Biochemist: This site mixes exposed hydrophobic side chains with lysines and arginines, so a binder has to cover greasy surface while accommodating positive charge. The target is U3 small nucleolar RNA-associated protein 23 from Nematocida.

Its sequence is: MKAPRLKQIRRLVKNLERAGYRAPFNILADHEFLIAYHKSQMSLSFLEKLLNGKIRVSTTSCEYKRYTAAVKDKKLIGYVALKKCKHADEFRTLECLSEVVADNNPHHYFMAVAAKYARLKEEKKVPVIFIRSGVVCIETDPSLIKDIKEKEPEGLSSKEKERLEAMFNDTVC

The starting 64-residue minibinder is: SPVEELRALLRNASPEARDYARMLRAFLAEIEEYLNGDDAEELQEFAQFLVEEFRRFLEERARQ

Structural biologist: Every structure and outcome here is computed, not measured. Each step makes substitutions in the incumbent, the best binder so far.

Biochemist: Binder F27 rests on target F46, while L35 has no steady partner. Predict the consequence of F27Y+L35A for engagement.

Structural biologist: Probably stronger engagement, and both substitutions carry forward. Y27, on helix 2, keeps target F46, adds V135 and hydrogen-bonds to the V136 backbone. Its hydroxyl plausibly anchors the ring, though the loop substitution L35A may contribute.

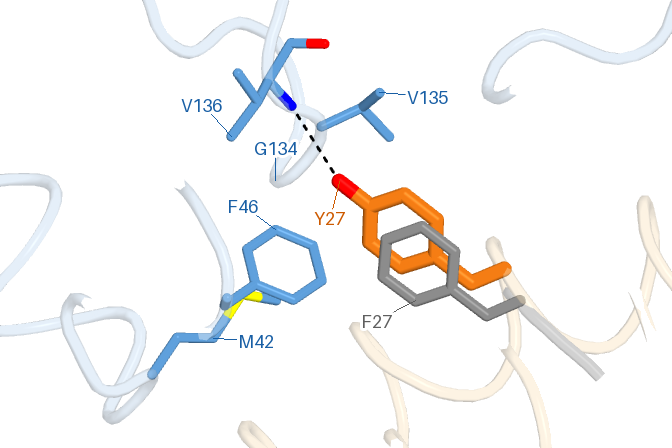
F27Y near target F46, V135 and V136, with the old side chain gray, the new orange and target residues blue. Dashes in these pictures mark polar contacts in a single prediction; the description keeps to bonds found in a majority of the models.

Biochemist: On binder helix 3, E53 hydrogen-bonds to target S43 and R61 grazes target Q41. Does E53L+R61K bind more tightly than the incumbent?

Structural biologist: No, less tightly, by prediction. L53 lies against target M42 and F46, and K61 still grazes target Q41. The added packing may not repay the lost hydrogen bond.

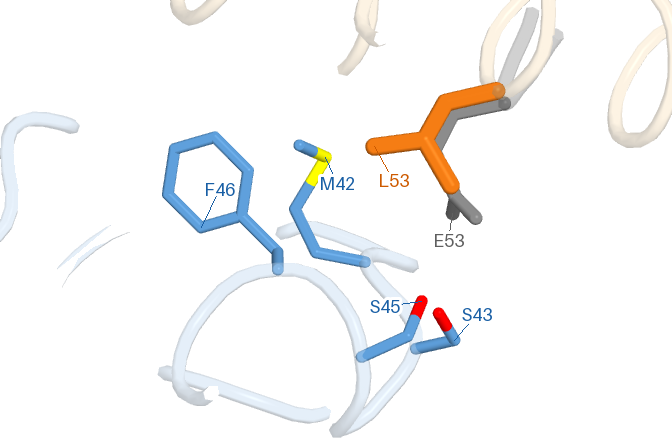
E53L near target M42, S43 and F46.

Biochemist: Binder L43 touches target P4 and L6, and binder F49 covers target S45, F46 and K49. Suppose we introduce L43Y+F49L. What happens?

Structural biologist: Binding would probably weaken greatly. Y43 keeps the same partners, L49 loses target S45, and neighbors lose contacts near the target's N-terminus. Tyrosine may crowd that end, or leucine may cover too little.

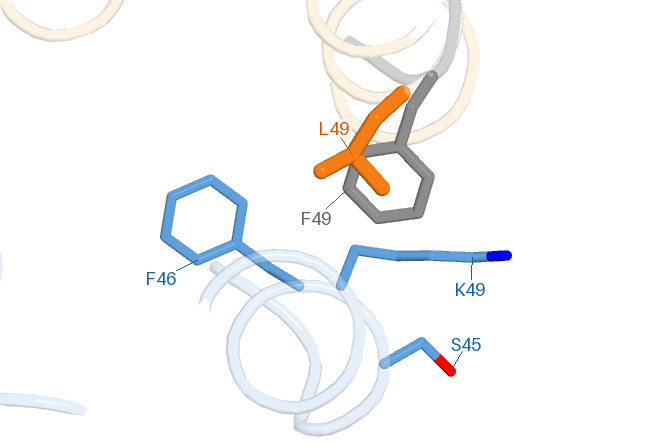
F49L near target S45, F46 and K49.

Biochemist: Binder A26 and Q64 only brush target V135 and K75, respectively. What happens if we go with A26W+Q64E?

Structural biologist: Predicted binding is roughly unchanged, so the incumbent stays. W26 meets target R5 and V135, and E64 forms a salt bridge with target K75. However, binder Y27 loses target V135, so the gains may be offset.

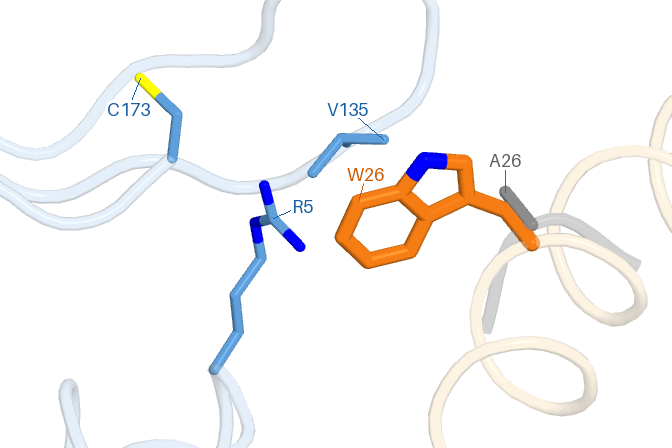
A26W near target R5 and V135.

Biochemist: Binder Y20 leans on target Q41, and E60 has no lasting contact. If we make Y20F+E60M, do we lose affinity?

Structural biologist: No, we gain predicted affinity, and this becomes the incumbent. F20 spreads across target S40, Q41 and M42, while M60 lies against target K75. Dropping the hydroxyl may let the ring settle, and methionine suits lysine's hydrocarbon stem. Either could be responsible.

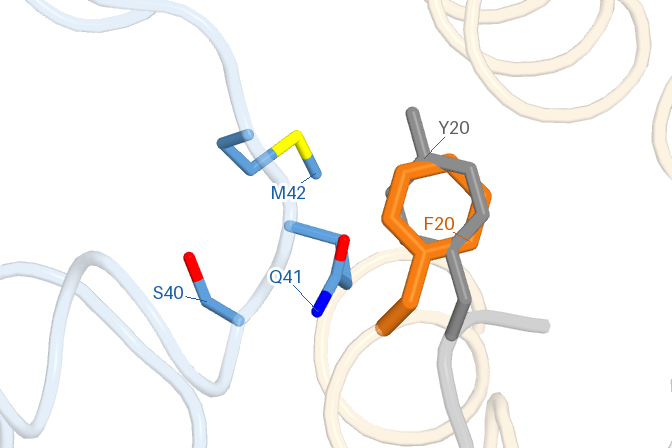
Y20F near target S40, Q41 and M42.

Biochemist: Binder D19 skims target K39 and S40, and binder F49 still covers target S45, F46 and K49. How would you describe the impact of D19P+F49W?

Structural biologist: Negligible, most likely, and neither is kept. W49 has the same partners, suggesting that another aromatic fits. P19 reaches target Q41, which gains backbone hydrogen bonds, but binder F20 and M23 lose target S40. It looks like an even trade.

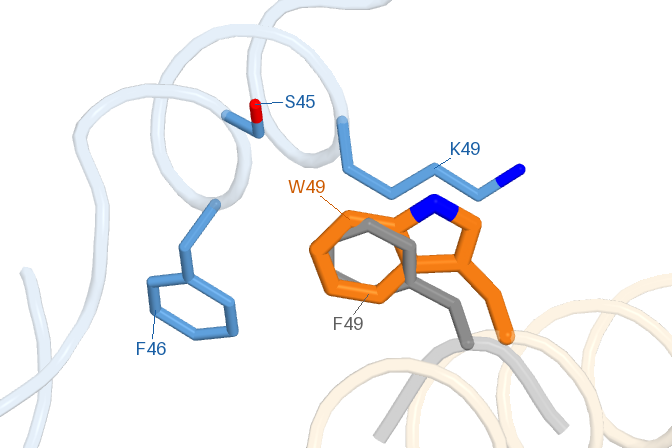
F49W near target S45, F46 and K49.

Biochemist: The binder's own F46 sits among target L6, F46, K49 and L50, and its M60 touches target K75. What do you predict for F46L+M60Q?

Structural biologist: Probably weaker engagement. L46 retains only target L6, and Q60 has no steady partner. Leucine seems too small to span this hydrophobic patch, though both losses could matter.

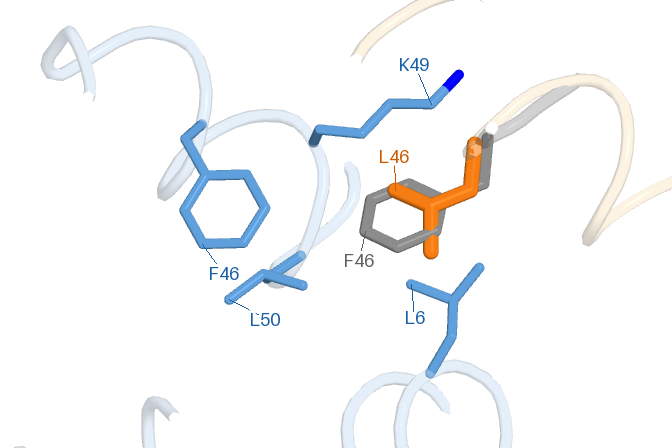
Binder F46L near target L6, F46, K49 and L50.

Biochemist: Binder E30 touches target P4 and holds target R5 by a salt bridge and a backbone hydrogen bond. Binder R56 rests on target S43. Does E30R+R56E bind more tightly?

Structural biologist: No, it is predicted to bind far less tightly. No reliable bound arrangement emerges, so there are no contacts to read. Repulsion between R30 and target R5 is plausible, but R56E also reverses a charge.

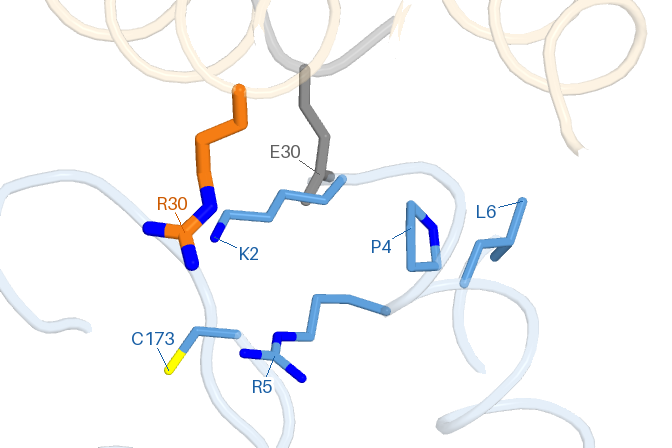
E30R near target P4, R5 and L6.

Biochemist: Binder D19 hardly reaches target K39 and S40, while L24 contacts target M42. Suppose we introduce D19I+L24I?

Structural biologist: Binding would likely improve, and both join the incumbent. I19 settles against target K39 and S40, while I24 keeps target M42. Nonpolar packing at 19 is a reasonable explanation, although it isn't isolated.

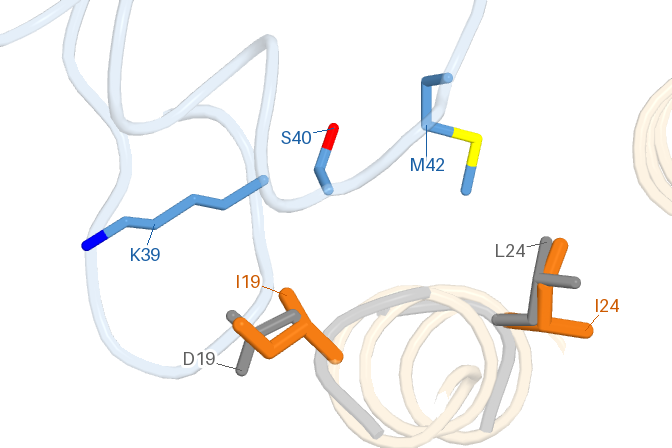
D19I+L24I near target K39, S40 and M42.

Biochemist: Binder I24 now touches target M42, and M60 touches target K75. What happens with I24S+M60E?

Structural biologist: Modelled binding gets much weaker. S24 scarcely reaches target M42, and E60 makes no steady contact despite the lysine's opposite charge. Both positions may need nonpolar bulk.

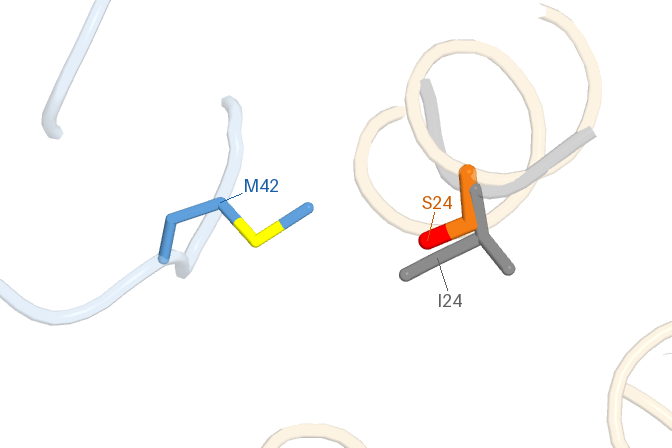
I24S near target M42.

Biochemist: Binder F49 covers target S45, F46 and K49, while Q64 brushes target K75. If we make F49S+Q64Y, do we lose affinity?

Structural biologist: Yes, predicted affinity falls. S49 keeps only target K49, and Y64 finds no stable partner. Losing the ring's broad surface is the likelier cause.

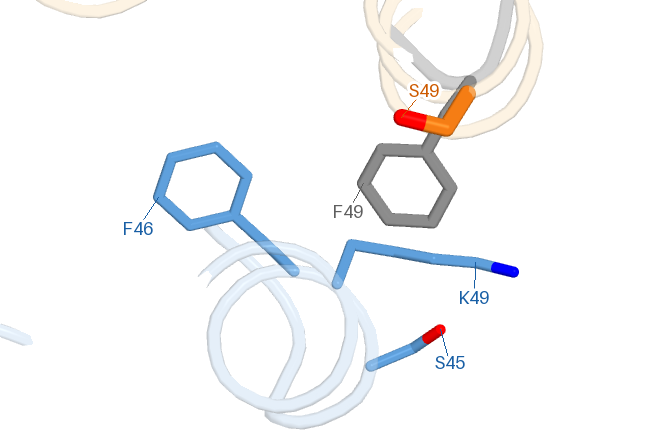
F49S near target S45, F46 and K49.

Biochemist: Binder loop residue D39 touches target P4 and forms a salt bridge with target K7. Binder E53 hydrogen-bonds to target S43. What is the impact of D39F+E53T?

Structural biologist: Strongly negative, most likely. F39 still touches target P4 and K7 but cannot pair with the charge. T53 loses the hydrogen bond and merely grazes target M42. Packing apparently cannot replace these polar links.

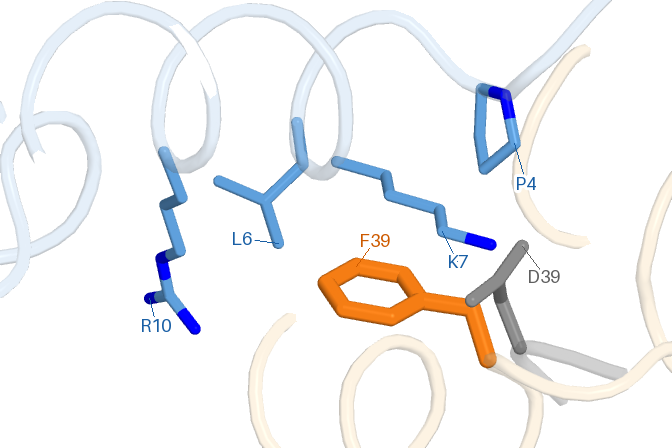
D39F near target P4 and K7.

Biochemist: Binder R56 rests on target S43 and hydrogen-bonds to the target Q41 backbone, with binder F49 over target S45, F46 and K49. Predict the consequence of F49W+R56A.

Structural biologist: Probably much weaker engagement. W49 keeps those partners, whereas A56 has none. Since tryptophan is tolerated alongside D19P, the missing arginine is the main suspect, though the backgrounds differ.

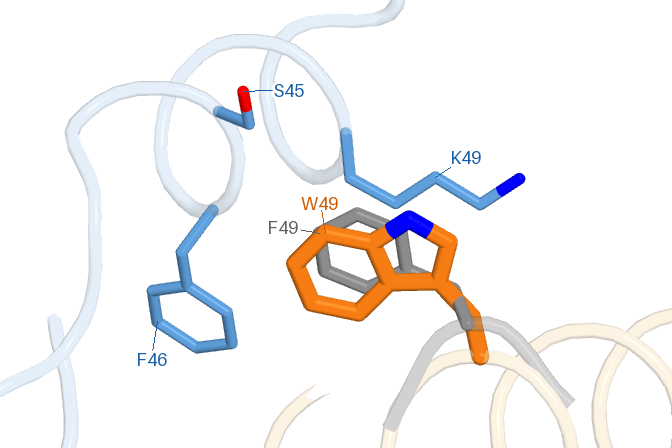
F49W beside target S45, F46 and K49.

Biochemist: Binder F20 spans target S40, Q41 and M42. Binder Y27 touches target F46 and V135 and bonds to the V136 backbone. Does F20H+Y27F bind more tightly?

Structural biologist: No, less tightly in the model. H20 retains only target Q41. F27 touches target F46 and L50 but loses V135 and the hydrogen bond, and binder I19 loses its contacts too. Both the more polar ring at 20 and the missing hydroxyl at 27 could hurt.

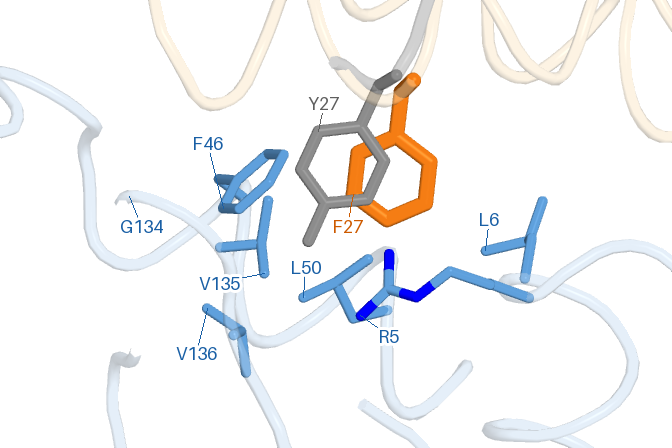
Y27F near target F46, L50, V135 and V136.

Biochemist: Binder R22 lies against target S133, and Y27 engages target F46, V135 and V136. What would R22Q+Y27I do?

Structural biologist: Binding would probably weaken sharply. Q22 hydrogen-bonds to the target S133 backbone, but I27 keeps only target F46, and binder E30 loses its salt bridge to target R5. Isoleucine presumably lacks the reach to engage the target's strand, although R22Q may share the blame.

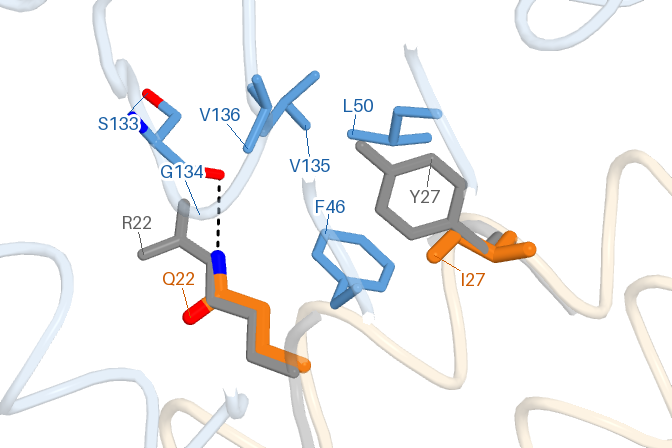
R22Q+Y27I near target F46, S133, V135 and V136.

Biochemist: Binder F20 covers target S40, Q41 and M42, and binder F46 meets target L6, F46, K49 and L50. What happens if we go with F20W+F46D?

Structural biologist: Predicted binding gets far weaker, and the binder cannot be placed with confidence. Burying aspartate in a hydrophobic patch would be costly, and tryptophan might crowd position 20, but no contacts confirm either idea.

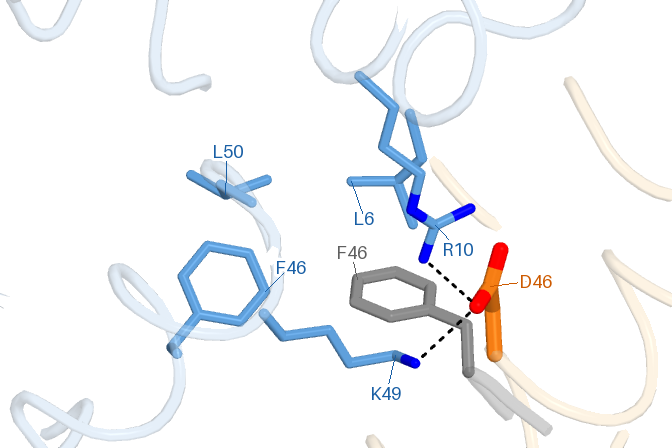
Binder F46D near target L6, F46, K49 and L50.

Biochemist: Which design is best overall?

Structural biologist: The one carrying D19I+Y20F+L24I+F27Y+L35A+E60M. It is predicted to bind far better than the start, with a confidently modelled interface.

Its sequence is: SPVEELRALLRNASPEARIFARMIRAYLAEIEEYANGDDAEELQEFAQFLVEEFRRFLEMRARQ

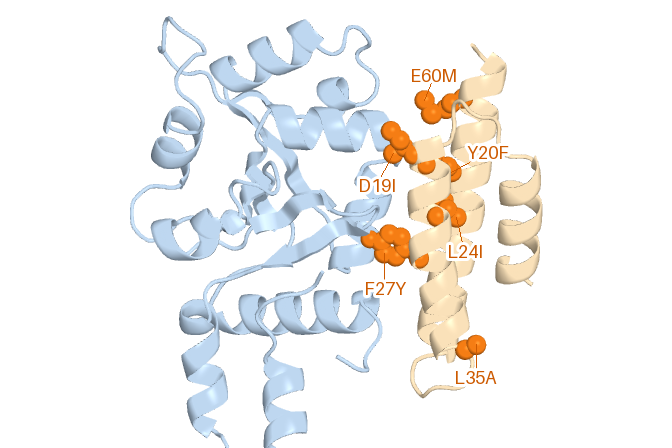
The final complex, with the target pale blue, the binder pale orange and side chains that differ from the start as orange spheres.

Biochemist: What does this target want from a binder?

Structural biologist: The predictions favor an aromatic center, with phenylalanine at binder 46 and an aromatic at 49 over the target helix bearing F46 and K49, plus tyrosine at 27 reaching the target V136 backbone. Beside that, they favor nonpolar binder residues: I19, F20 and I24 along target K39 to M42, and M60 against target K75.

Around this packing, they favor keeping the polar links from binder E30 to target R5, D39 to target K7, E53 to target S43 and R56 to the target Q41 backbone. They argue against shrinking the central rings, putting charge among them, or trading polar links for hydrophobic contact. Because the substitutions come in pairs, each single-position preference remains an inference.